# Side-chain complementarity at an aromatic surface of a DUF4157 protein

A surface rich in aromatic and aliphatic side chains poses a problem of fit: a binder must cover broad, nonpolar shapes while accommodating the charges around them. Such a site is presented by the target, a DUF4157 domain-containing protein from Bacteroidales. All structures and binding outcomes described here are computed rather than measured.

Target sequence: MRVIYSNYLPVKGFRAINFFGIIVARREQGDLEERVLRHEAIHSRQIKELWGIGFYLWYTGEWLVNWIRYKDRYLAYRQITFEREAYKYDQDEHYLEGRSRYAFLRFLRSNDT

Starting design, a helical minibinder of 63 residues: MSLEEMVRIFVDAEPDVQAALAVVLYLLVKTGKFSAEEVEEAFERYGSEENREFYRAIVRFLQ

This is the structural model for those sequences.
């Protein structure tokens, strides 16, 4: 996983973004927390599995649908399938070792068991 | 959704949403729906002064 430090990316007040598997962190943030790095590493797997562009199209489409449904930008973000996987496991130091390919599919809807 | 709405959404969005919107903006510029100049003007109008270099980086990505 590659991390690049920038004076300008992401916007001020945020630590890092994942762009096509490359993590871009603000230089003034210093070392990123393990939780943040793991969160973005989960996204790197998702991006690879959907061949880059597919991830961003799905992400944006789902975000817009969620935003219409919930009328809350942050909730819309948190309910994205990819984010539900990442937030659930970003504090599990062993998750990526055992992650199945396409694991995000388990989060497509509330678990109907 | 208008370009104005997309940019207003972009400037207040979470970083991962901003990355996704940047890819969508790129595709819209590439297909001719908007010009990169139109996006730049919208960033100037709706973006914060604090983040001007970030918006410039996005515009360069669109071109």
């Amino acid at each position: 996983m590659r991390v690049i430090y920038s004076n300008y990316l992401p916007v001020k007040g945020f630590r890092a973004i994942n762009f096509f598997g490359i993590i871009v962190a603000r230089r003034e943030q210093g070392d990123l927390e393990e939780r943040v790095l793991r969160h973005e590493a989960i996204h790197s797997r998702q991006i690879k599995e959907l061949w880059g562009i597919g991830f961003y199209l799905w992400y944006t489409g789902e975000w817009l649908v969620n935003w219409i449904r919930y009328k809350d930008r942050y909730l819309a973000y948190r309910q994205i399938t990819f984010e539900r996987e990442a937030y659930k496991y970003d504090q599990d130091e062993h998750y990526l070792e055992g992650r199945s390919r396409y694991a995000f599919l388990r989060f497509l809807r509330s678990n109907d068991t | 959704m208008s370009l104005e709405e997309m940019v207003r959404i972009f400037v207040d969005a979470e970083p991962d949403v901003q990355a996704a919107l940047a890819v969508v903006l790129y595709l819209l510029v590439k297909t001719g729906k908007f010009s990169a100049e139109e996006v730049e003007e919208a960033f100037e109008r709706y973006g914060s002064e604090e983040n001007r270099e970030f918006y410039r980086a996005i515009v360069r990505f669109l071109q």

Initially, binder helix 2 lies against target F19, F20, Y56, Y59, T60, W63 and Y77. Helix 1 and the following loop approach target W67, R73 and Y74, while helix 4 covers target Y8 to K12 and F19. Every replacement is made in the binder.

## Helix 2 and the flanking contacts

Trial 1 assesses V17→I, and the variant is predicted to bind about as strongly as the starting design. Both residues touch target Y59, W63 and Y77, suggesting that valine already supplies the nonpolar surface needed. Valine stays.

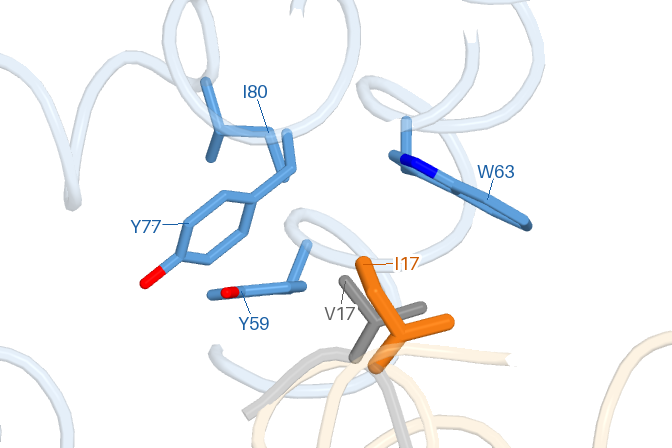
V17→I beside target Y59, W63, Y77 and I80, with the old side chain gray, the new one orange and target residues blue. Dashes in these pictures mark polar contacts in a single prediction; the text goes by what most predictions agree on, which may be fewer bonds.

In trial 2, A20→K is a stronger predicted binder and becomes the best design so far. Alanine meets target Y56 and Y59; lysine keeps both and reaches F55. Its flexible hydrocarbon stem can plausibly follow the rings while leaving the charged tip in water. Nearby, binder D12 gains a backbone hydrogen bond to target R73.

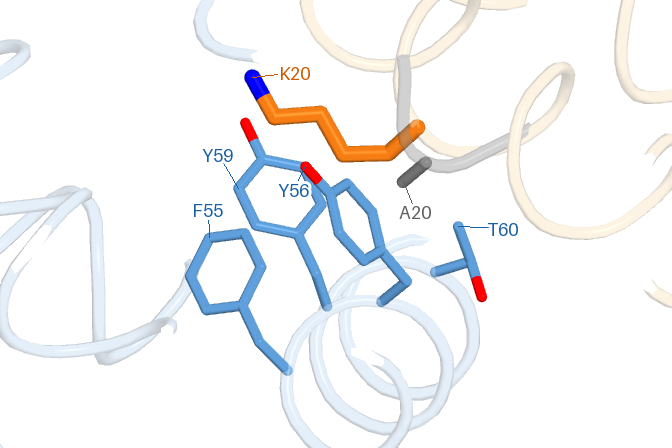
A20→K with target F55, Y56, Y59 and T60.

After A13→E/F54→H in trial 3, modelled binding deteriorates sharply, and both replacements are discarded. Binder A13 had rested against target W63, and F54 against target L9, V11 and I17, but the variant cannot be placed reliably. Each replacement brings polarity to a nonpolar contact, so either or both could be responsible.

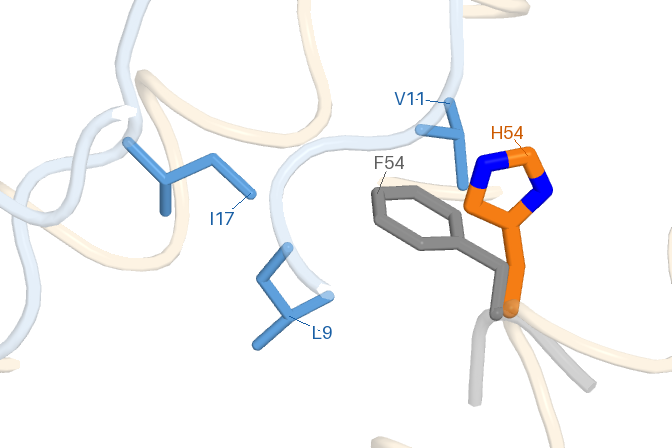
F54→H with target L9, V11 and I17, the variant overlaid on the earlier design's pose.

On the prediction for trial 4, I58→L/L62→E would weaken binding, and the pair is dropped. Leucine at 58 preserves the contact with target F19, whereas glutamate at 62 gives up F19 and F20 and finds no lasting partner. Uncovering these rings is a likely cost, although the replacements are not tested separately.

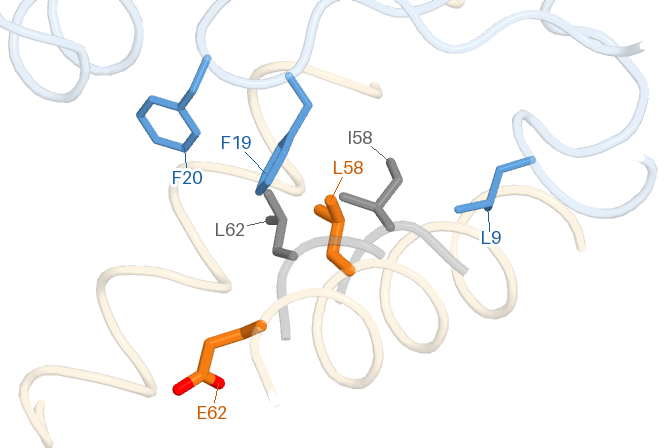
I58→L/L62→E with target L9, F19 and F20.

## The region around target W63 and Y77

Trial 5 compares D16→Q with the best design so far; the computed outcome is positive for binding, and glutamine is carried forward. Aspartate touches target F14 and Y77 and hydrogen-bonds to the latter, while glutamine simply leans against Y77. The benefit may come from removing a negative charge, since D16 lies near target E40 and E83 in the starting design.

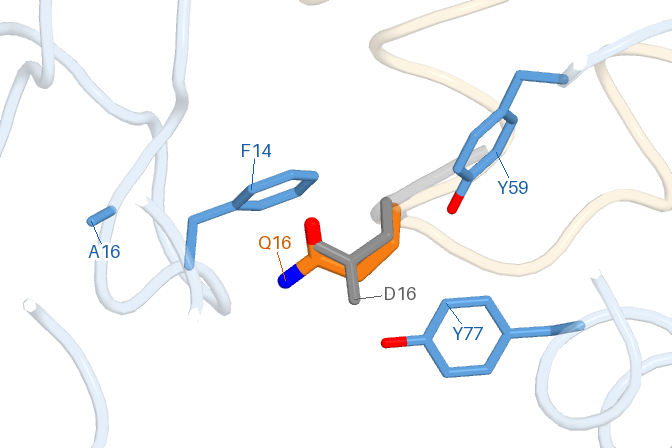
D16→Q with target F14, A16, Y59 and Y77.

The I9→V variant of trial 6 is expected to bind as strongly as the best design so far. Valine retains the contact with target L64 and adds W63, so isoleucine's extra carbon appears dispensable. With no clear gain, the replacement is not kept.

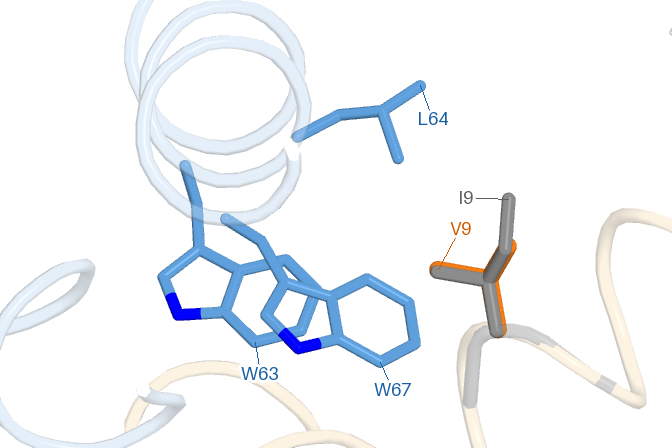
I9→V with target W63, L64 and W67.

E14→P, in trial 7, yields a stronger predicted binder and is adopted. Glutamate lies along target R73 and Y74, whereas proline sits against W63 and R73. Its ring offers the tryptophan a nonpolar surface and restricts the backbone, which may steady the binder's loop ahead of helix 2.

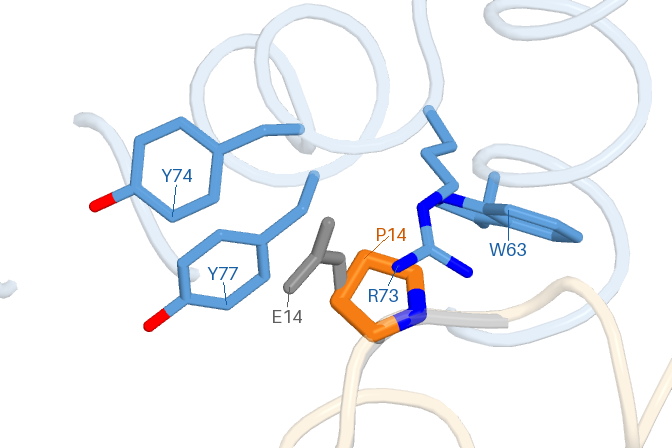
E14→P with target W63, R73, Y74 and Y77.

Following Q16→D in trial 8, predicted binding worsens, so glutamine remains. Both residues touch target F14 and Y77 here, and aspartate restores the hydrogen bond to Y77. As in trial 5, that bond apparently fails to repay the cost of holding a carboxylate against aromatic rings near acidic target residues.

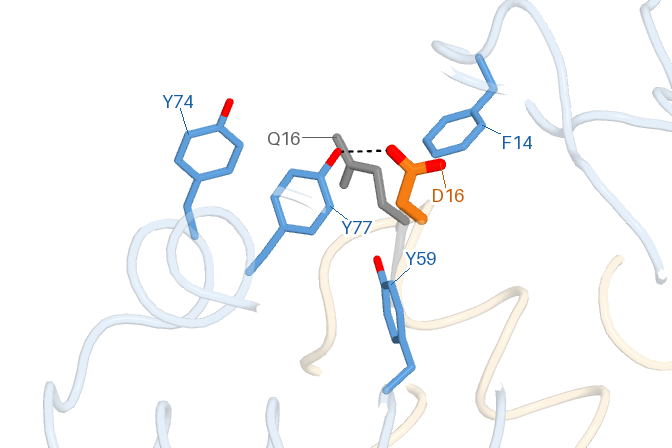
Q16→D with target F14, Y59, Y74 and Y77.

By the calculation for trial 9, L21→M would make little difference to binding. Methionine keeps leucine's contact with target T60 and extends to W63, but its greater flexibility may offset the extra reach. Leucine is retained.

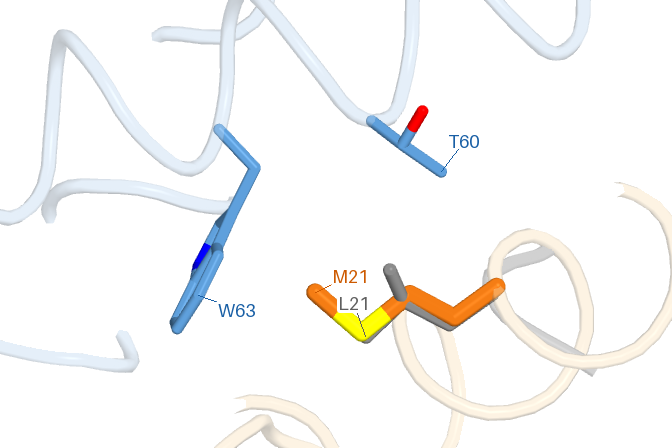
L21→M with target T60 and W63.

## Contacts with target F19 and the helical face

For I58→V in trial 10, the computed outcome is flat, and isoleucine stays. Either side chain reaches target F19, suggesting some latitude in size. A hydrogen bond from binder N51 to target K12 disappears without evident penalty.

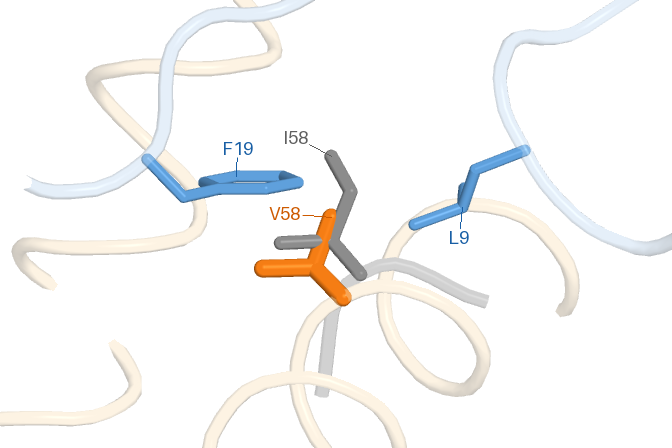
I58→V with target L9 and F19.

Trial 11 examines P14→A, which is predicted to bind far less strongly and is rejected. Proline's contacts with target W63 and R73 give way to a complex with no dependable arrangement. Alanine may fare poorly because it has neither the rigidity of proline nor the reach that let glutamate lie along target R73 and Y74.

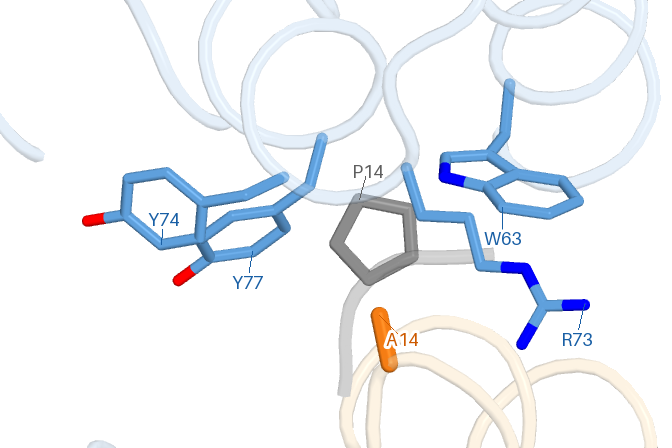
P14→A with target W63, R73, Y74 and Y77.

In trial 12, K20→L makes a much weaker binder in the model, so lysine is kept. Leucine abandons target F55, Y56 and Y59 for T60, and the binder shifts, with its D12 trading the backbone hydrogen bond to target R73 for a salt bridge. Shape seems to matter more than hydrophobicity: small alanine and slender lysine both fit against the tyrosines, where a branched side chain may not.

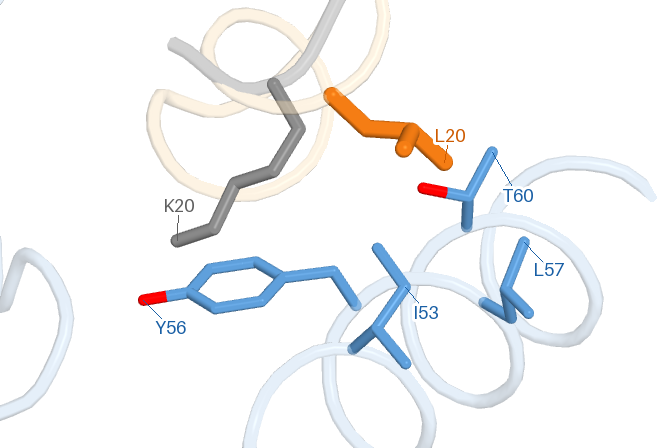
K20→L with target I53, Y56, L57 and T60, the old binder overlaid on the new pose.

With I9→A/V23→I in trial 13, predicted binding improves, and both replacements are carried forward. Alanine only grazes target W63, L64 and W67, while binder M1 now meets L64, as I9 did before. Isoleucine at 23 keeps valine's partners, target F19, F20 and Y56, and may fill the space between them more fully. Binder F54 and A57 also gain contact with target P10. Neither replacement can be credited alone.

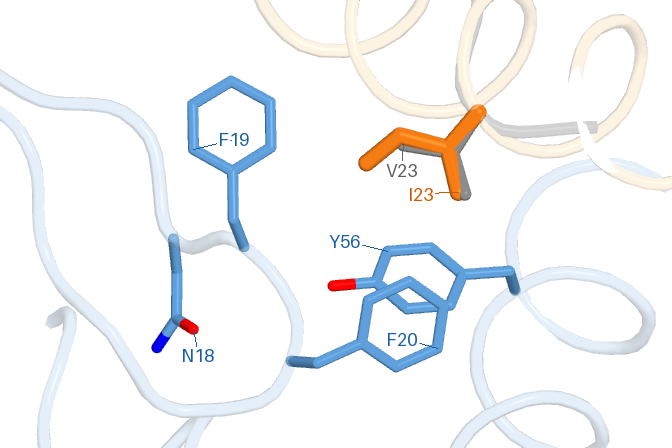
V23→I with target N18, F19, F20 and Y56.

## The surroundings of target R73 and K12

According to the prediction for trial 14, P14→E/Q16→D would make binding much weaker, and the pair is set aside. Glutamate exchanges target W63 for Y74 and forms a salt bridge with R73, while aspartate regains its hydrogen bond to target Y77. These polar bonds apparently cannot compensate for losing proline and adding negative charge, in keeping with trials 7 and 8.

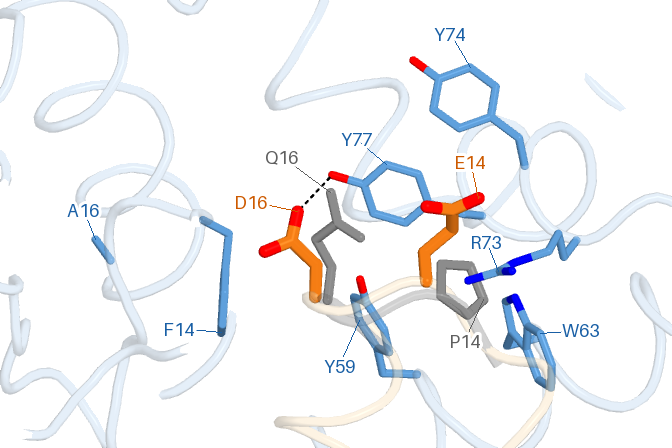
P14→E/Q16→D with target F14, A16, Y59, W63, R73, Y74 and Y77.

Trial 15 sets E50→S against the best design so far, with a neutral computed outcome for binding. Glutamate forms a salt bridge with target K12, which serine scarcely reaches. The bridge seems to contribute little, as is common where water competes for both charges. Glutamate remains in place.

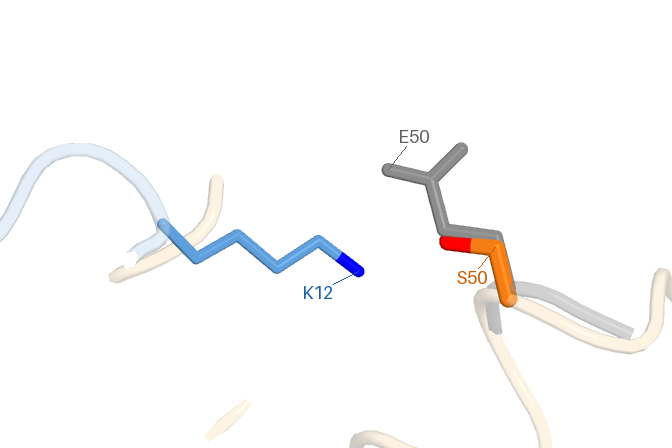
E50→S with target K12.

The A13→W variant of trial 16 is expected to bind far less strongly and is not taken up. Alanine touches target W63 while its backbone hydrogen-bonds to R73. Tryptophan reaches target T60 and W63 but loses that bond, and binder L21 loses its contact with T60. The bulky ring probably crowds a close-fitting loop.

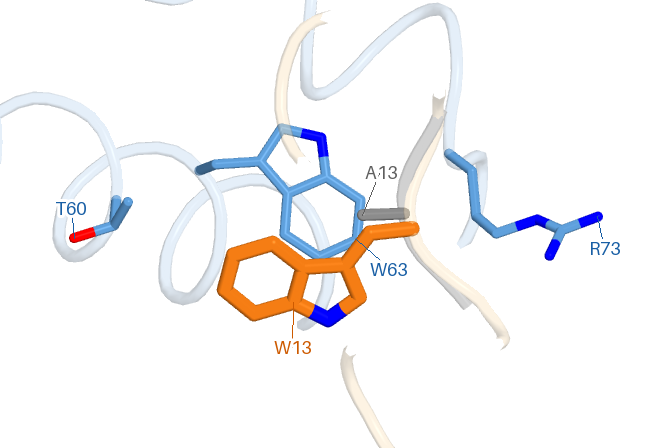
A13→W with target T60, W63 and R73.

## The assembled interface

The best design overall comes from trial 13 and carries I9→A/E14→P/D16→Q/A20→K/V23→I. It is predicted to bind far more strongly than the starting design, with a confidently modelled interface.

Final sequence: MSLEEMVRAFVDAPPQVQAKLAIVLYLLVKTGKFSAEEVEEAFERYGSEENREFYRAIVRFLQ

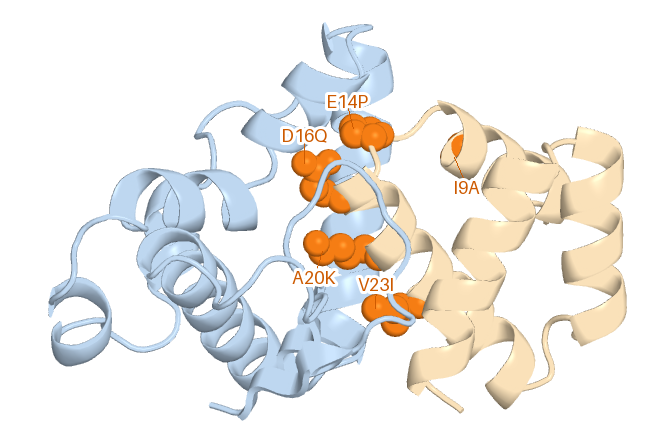
The final complex, with the target pale blue, the binder pale orange and side chains that differ from the start shown as orange spheres.

The predictions favor a compact, rigid binder loop against target W63 and R73: alanine at 13, proline at 14, and backbone hydrogen bonds from positions 12 and 13 to the arginine. On helix 2, they favor neutral glutamine at 16 beside target Y77 and lysine at 20 along target Y56 and Y59. Aliphatic residues at binder positions 17, 21, 23 and 24 complete this face, with isoleucine at 23 supported only alongside alanine at 9.

On helix 4, the favored designs keep F54, I58, F61 and L62 as nonpolar cover for the target's loop from Y8 to F14 and its F19 and F20. Conservative replacements appear tolerated at binder positions 9, 17, 21 and 58, and the salt bridge at 50 seems optional.

The predictions argue against tryptophan at 13, alanine or glutamate at 14, aspartate at 16 and leucine at 20. Glutamate at 13 or 62 and histidine at 54 are suspect, though tested only in pairs. Across the site, fit against the aromatic rings appears to count for more than added side-chain hydrogen bonds or salt bridges.